The target is a winged helix DNA-binding protein from Streptomyces.

Target sequence: MPGGPTSPQLAVLALLAVEQPLDQQTIGERGGFDKSTCGYLIDRMDRAGLIHAAVDPANRRRKLVHLTPEGRSTLDETLPVTRQVEDTMTASLTQSERTELNRLLAKMLTLQGAGSAP

Starting minibinder sequence: SKEREKQILRAAFGYIHQKLEFLLKFLMRRRGIPEDEIERLLKKFREWSKRLYKKLMEKIEKQ

Computed backbone of the complex, before any changes:
């Protein structure tokens, strides 16, 4: 993909690196994307070869999304820079505070993906 | 290339910035901070973030 990934594309790649396959609804919930934005994003990324969306054999109405080797390579290329940016933006925090920040961020992403709150 | 490096930084920075902004807003709301104060603090965060982004981009340009 010329020019590399966008920020939303990077978010999707990061989600899939933690757990794959994911269906489109789960990606939207965990990534904070509304349904139409997520659908458009997944379609563009599939066309670009960063992910692969395939019909779920157990439920033909939904698509399961996998990270491709190209998508993995793209993510691996950006991860050192994401760590550098995070370290720079949190430079005033102690190591203990950074660990807690990362725990809170992970917790928030899980809550967004939980989706079925009353 | 410089163009590739800039695109990677743009993506990485946008990703981290959005995660941090979301967390800050979430924590401030949980503590009951008034919405007008939250927005004022987020505006300061965004201004600082923009300056840092510009600095990092300038480093790539100088390489």
């Amino acid at each position: 993909m010329p020019g590399g990934p966008t920020s939303p594309q990077l978010a999707v790649l990061a989600l899939l690196a933690v757990e794959q396959p994911l269906d489109q609804q789960t990606i939207g919930e965990r990534g904070g994307f509304d349904k139409s934005t997520c659908g458009y994003l997944i379609d563009r990324m599939d066309r670009a070869g960063l992910i692969h969306a395939a019909v779920d054999p157990a439920n033909r109405r939904r698509k399961l999304v996998h990270l491709t080797p190209e998508g993995r390579s793209t993510l691996d290329e950006t991860l050192p820079v994401t760590r550098q940016v995070e370290d720079t933006m949190t430079a005033s925090l102690t190591q203990s505070e950074r660990t807690e920040l990362n725990r809170l961020l992970a917790k928030m992403l899980t809550l967004q993906g939980a989706g079925s709150a009353p | 290339s410089k163009e590739r490096e800039k695109q990677i930084l743009r993506a990485a920075f946008g990703y981290i910035h959005q995660k941090l902004e979301f967390l800050l807003k979430f924590l401030m709301r949980r503590r009951g901070i008034p919405e007008d104060e939250i927005e004022r603090l987020l505006k300061k965060f965004r201004e600082w973030s923009k300056r840092l982004y510009k600095k990092l981009m300038e480093k790539i340009e100088k390489q």

All structures here are computed, and each verdict on binding is a prediction drawn from a modeled interface rather than a measurement.

What does p.Ile16Val do to the starting binder?

Prediction: The candidate is predicted to bind better and becomes the incumbent. The start has no reliable placement on the target, whereas Val16, in the binder's first helix, settles against target Thr82, Val85 and Glu86. Valine is one carbon smaller than isoleucine, which may let the helices fit together.

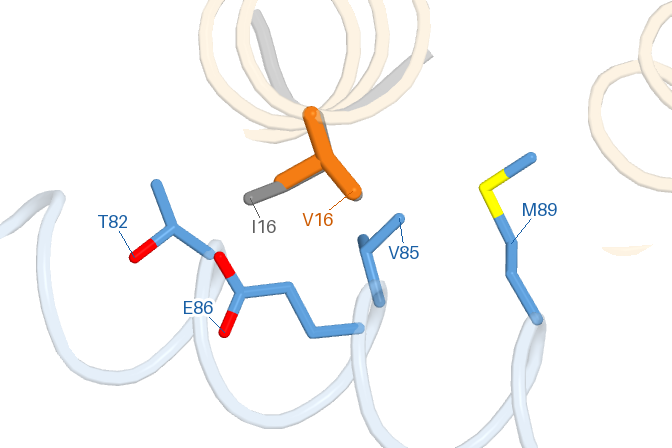
p.Ile16Val beside target Thr82, Val85, Glu86 and Met89, with the old side chain gray, the new one orange and target residues blue. These views use one predicted model apiece and draw its polar contacts as dashes; only those that persist from model to model count as bonds in the text.

How does the neighboring mutation p.Tyr15Lys fare?

Prediction: It is predicted to bind far worse. Binder Tyr15 rests on target Leu10, Ala11, Ala14 and Thr82, and with lysine the model finds no convincing arrangement. A flexible, charged chain is probably a poor cover for this largely nonpolar patch.

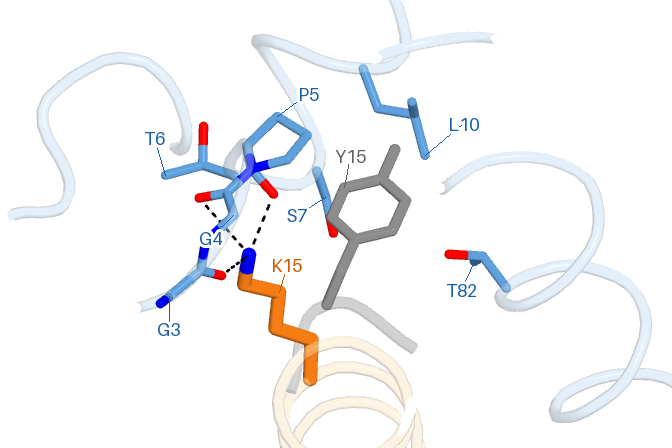
p.Tyr15Lys with target residues Gly3 to Ser7, Leu10 and Thr82.

What follows from p.Ala12Ile/p.Phe26Tyr?

Prediction: Far worse binding is predicted, and the placement becomes uncertain. In the incumbent, Ala12 lies against target Val81 and Thr82, and Phe26 against target Met108. Isoleucine may crowd the first site, or tyrosine's hydroxyl may suit the second poorly.

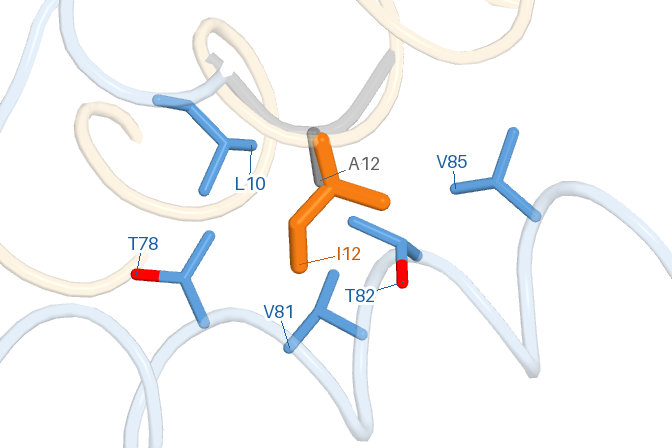
p.Ala12Ile laid onto the earlier design's pose, near target Thr78, Val81 and Thr82.

How does p.Ile8Arg/p.Gly14His compare with the incumbent?

Prediction: This candidate is predicted to bind worse and has no dependable pose. Binder Ile8 had covered target Glu77, Thr78 and Val81, while Gly14 only grazed target Ser7. Lost hydrophobic packing at position 8 and added bulk at 14 are both plausible causes.

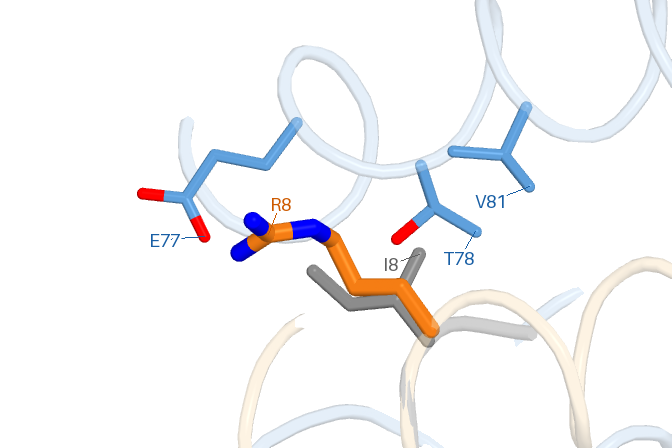
p.Ile8Arg with target Glu77, Thr78 and Val81.

What happens with p.Gln7His/p.Phe13His/p.Lys19Trp?

Prediction: The trio is predicted to bind worse, again without a trustworthy placement. Binder Gln7 had touched target Gly3 and Gly4, and Phe13 target Val85 and Met89. Binder Lys19 had formed a salt bridge with target Glu86 while lying along Leu105 and Leu109. The mutations make a nonpolar contact more polar and remove a charge pair, so either could matter.

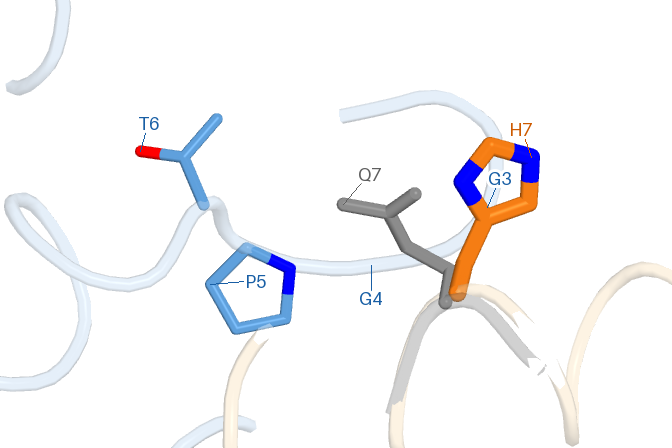
p.Gln7His with target Gly3, Gly4, Pro5 and Thr6.

And p.Gln7His alone?

Prediction: Binding is predicted to stay about the same, and the incumbent remains. His7 keeps the contacts with target Gly3 and Gly4 and adds hydrogen bonds to the backbone of Gly4 and Pro5, without evident benefit. This suggests the previous loss involved position 13, position 19 or both.

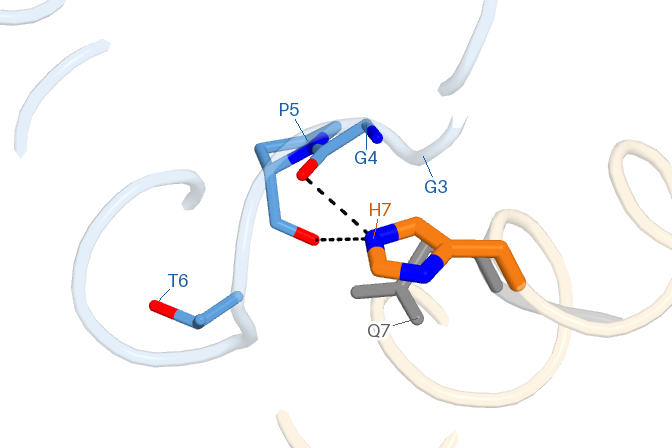
p.Gln7His beside the target loop from Gly3 to Thr6.

What is the effect of p.Arg4Lys/p.Gln7Arg?

Prediction: Little change in binding is predicted, so neither mutation is adopted. Binder Lys4 preserves arginine's salt bridge with target Glu77 and also touches Gly3. Binder Arg7 hydrogen-bonds to the backbone of target Gly3 and Gly4. This end of the helix seems to accept several polar side chains.

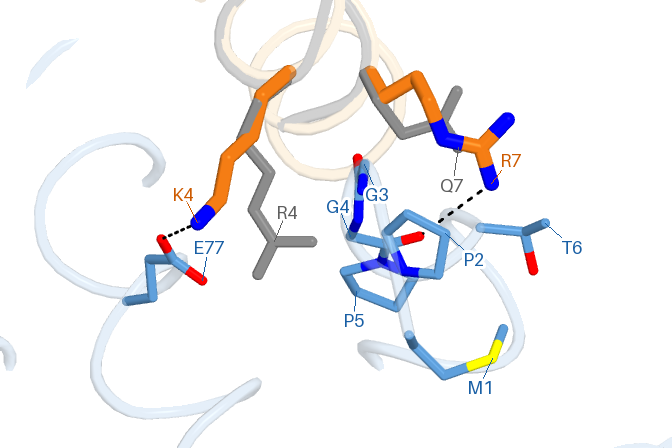
p.Arg4Lys/p.Gln7Arg with target residues Met1 to Thr6 and Glu77.

Where does p.Lys19Arg/p.Leu52Ile/p.Lys62Asn lead?

Prediction: The candidate is predicted to bind far better, and all three mutations carry forward. Binder Arg19 retains the bridge to target Glu86 and the contact with Leu105, but leaves Leu109. In the binder's second helix, Ile52 touches target Thr88 and Met89 more lightly than leucine did, and position 62 makes no lasting contact with either side chain. Arginine's broad charged tip may engage the glutamate better, but no mutation is isolated, and the contacts do not explain so large a gain.

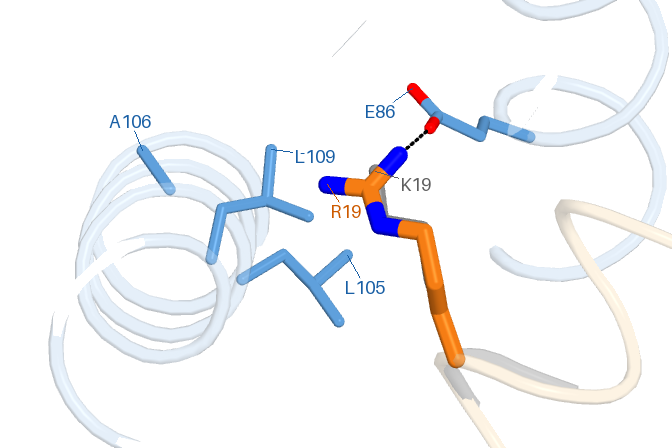
p.Lys19Arg with target Glu86, Leu105, Ala106 and Leu109.

What does p.Arg19His do at that site?

Prediction: It is predicted to bind far worse. His19 loses the salt bridge with target Glu86 and merely brushes Leu105, Met108 and Leu109. Binder Gln7 gains contacts with target Gly4 and Pro5, which do not compensate. Histidine is shorter and mostly uncharged, so position 19 appears to need reach and positive charge.

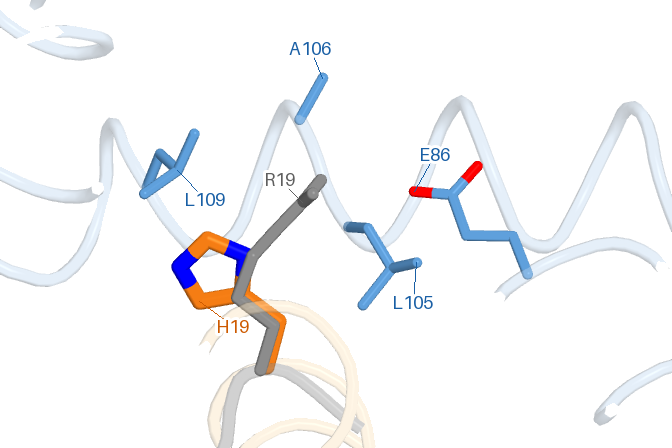
p.Arg19His with target Glu86, Leu105, Ala106 and Leu109.

How does the binder respond to p.Ala12Leu/p.Phe22Ile?

Prediction: Predicted binding is far worse, with no clear docking position. Binder Ala12 had nestled against target Val81 and Thr82, whereas Phe22 only skimmed target Met108. Both candidates that enlarge Ala12 lose their pose, suggesting a tight space, though each carries another mutation.

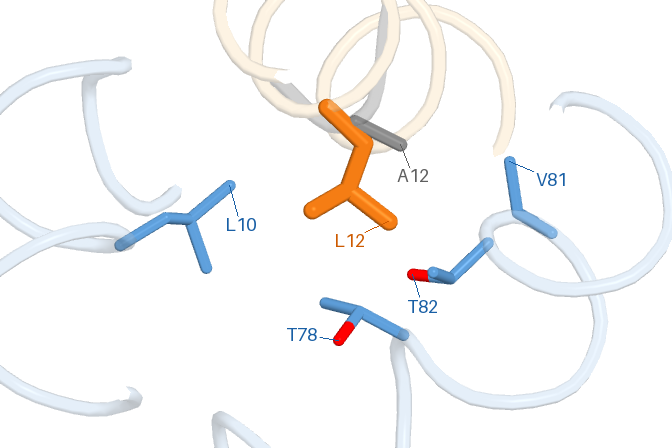
p.Ala12Leu with target Leu10, Thr78, Val81 and Thr82.

What about p.Trp48Phe, in the second helix?

Prediction: This candidate is predicted to bind better and takes over as the incumbent. Both rings lean on target Met89, so the contacts do not account for the difference. The smaller phenylalanine may fit more easily between the binder's helices and the methionine.

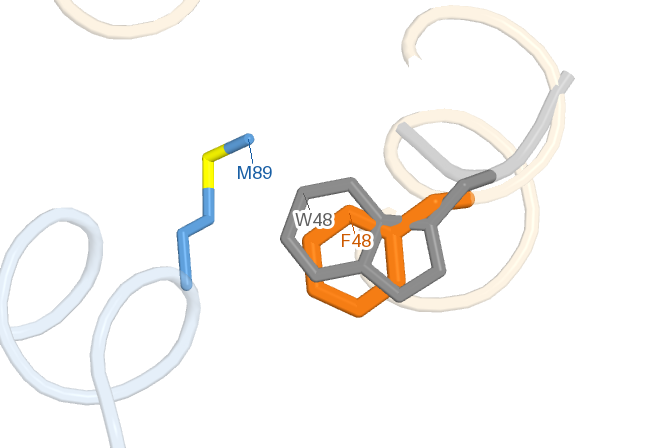
p.Trp48Phe beside target Met89.

What comes of p.Gln7Arg/p.Glu39Gln/p.Leu56Thr?

Prediction: The combination is predicted to bind worse. Binder Arg7 still touches target Gly3 but loses glutamine's backbone hydrogen bond there and its contact with Gly4. Binder Thr56 gives up leucine's light touch on target Val85 and Thr88, and position 39 has no steady contact before or after. Meanwhile, binder Tyr15 picks up target Thr82. Since Arg7 was tolerated in an earlier candidate, the smaller, more polar Thr56 is a reasonable but unproven suspect.

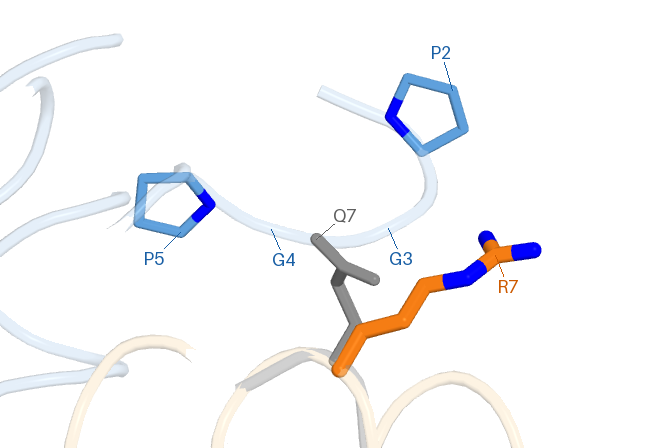
p.Gln7Arg with target Pro2, Gly3, Gly4 and Pro5.

How does p.Arg4Lys/p.Leu23Gly/p.Phe26Val perform?

Prediction: Worse binding is predicted. Binder Leu23 had spanned target Leu101, Leu104, Leu105 and Met108, but glycine scarcely reaches Met108, and Val26 loses phenylalanine's faint contact with that methionine. Binder Lys4 keeps the bridge to target Glu77, and Tyr15 again gains target Thr82. The likeliest cost is uncovering the leucine patch, perhaps compounded by glycine loosening the helix.

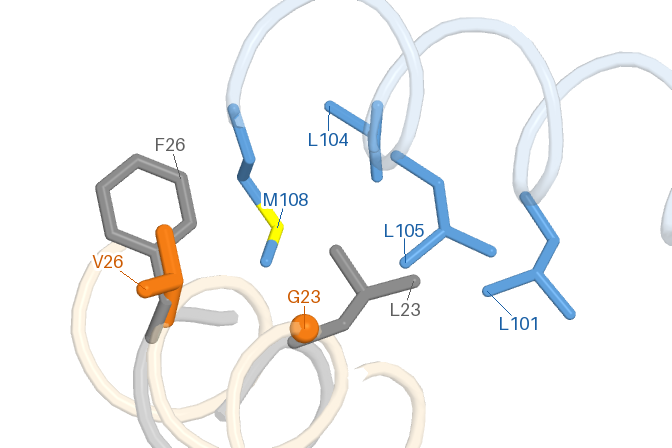
p.Leu23Gly/p.Phe26Val with target Leu101, Leu104, Leu105 and Met108.

What results from p.Arg19His/p.Phe48Gly?

Prediction: The pair is predicted to bind far worse. Binder position 19 lets go of target Glu86 and Leu105, position 48 leaves target Met89, and binder Leu23 slips off target Leu104. His19 alone already brought a large loss, so the share due to glycine is unclear.

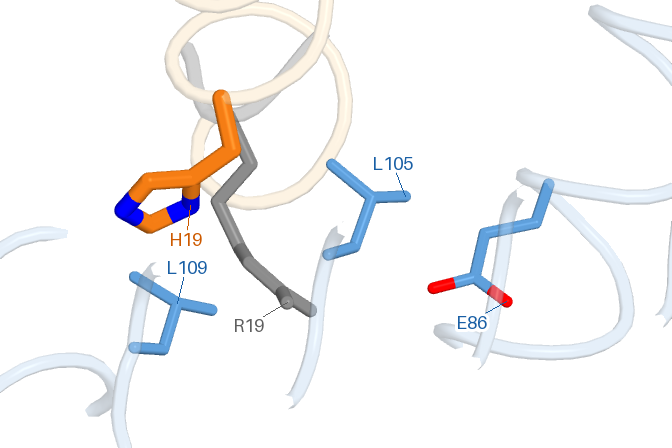
p.Arg19His with target Glu86, Leu105 and Leu109.

How does p.Tyr15Leu measure up?

Prediction: It is predicted to bind worse. Binder Leu15 holds on to target Leu10 and Ala11 and makes a backbone hydrogen bond with Ser7, but no longer reaches Ala14. Together with the lysine result, this suggests that the patch favors a broad ring and that hydrophobicity alone is not enough.

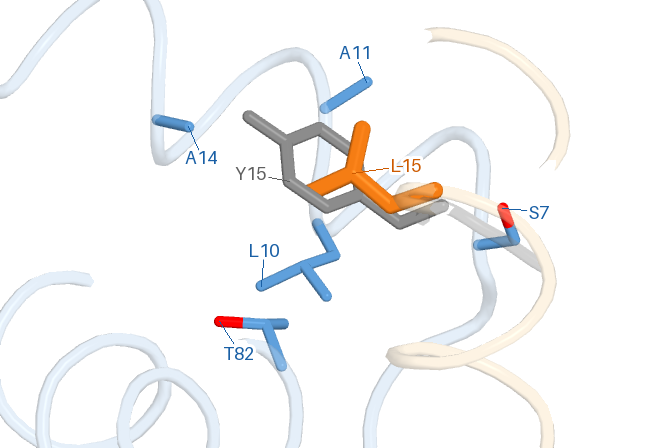
p.Tyr15Leu with target Ser7, Leu10, Ala11, Ala14 and Thr82.

What does p.Leu20Phe/p.Leu41Arg change?

Prediction: The candidate is predicted to bind better, and both mutations are kept. Binder Leu20 touched target Met89 and Leu101, and Phe20 extends this to Glu86, Thr90 and Leu105, apparently filling a hollow between target helices. Binder position 41 has no steady target contact with either side chain. The ring is the more direct explanation, though it is not tested alone.

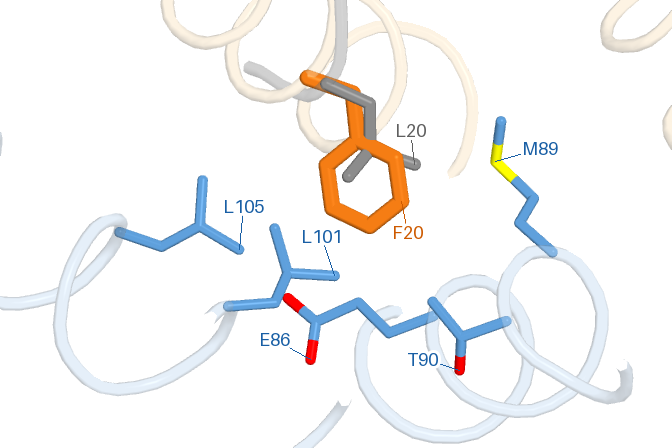
p.Leu20Phe with target Glu86, Met89, Thr90, Leu101 and Leu105.

The best design overall carries p.Ile16Val/p.Lys19Arg/p.Leu20Phe/p.Leu41Arg/p.Trp48Phe/p.Leu52Ile/p.Lys62Asn. It is predicted to bind far better than the start, with a confidently modeled interface.

Final sequence: SKEREKQILRAAFGYVHQRFEFLLKFLMRRRGIPEDEIERRLKKFREFSKRIYKKLMEKIENQ

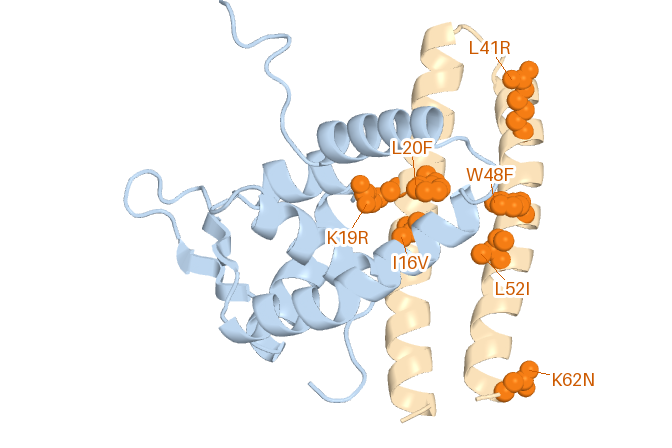
The final complex, with the target pale blue, the binder pale orange and side chains that differ from the start as orange spheres.

What does this target want from a binder?

The predictions favor a largely nonpolar face on the binder's first helix. Ile8, a small Ala12 and a compact Val16 follow the target helix from Glu77 to Glu86, while aromatic Tyr15 covers target Leu10, Ala11 and Ala14. Binder Phe20 and Leu23 cover the target's leucines at 101, 104 and 105, and binder Phe13, Phe20, Phe45, Phe48 and Ile52 surround target Met89.

Two positive charges complement this packing: a long side chain at binder position 19, arginine in the best design, for target Glu86, and arginine or lysine at position 4 for target Glu77. Binder position 7 appears more permissive.

The clearest things to avoid in the binder, each tested singly, are lysine or leucine at 15, histidine at 19, and the bulkier isoleucine at 16 and tryptophan at 48. Combined mutations also argue, less firmly, against enlarging Ala12, putting charged or polar residues at 8 or 13, and trimming position 23 or 48 to glycine.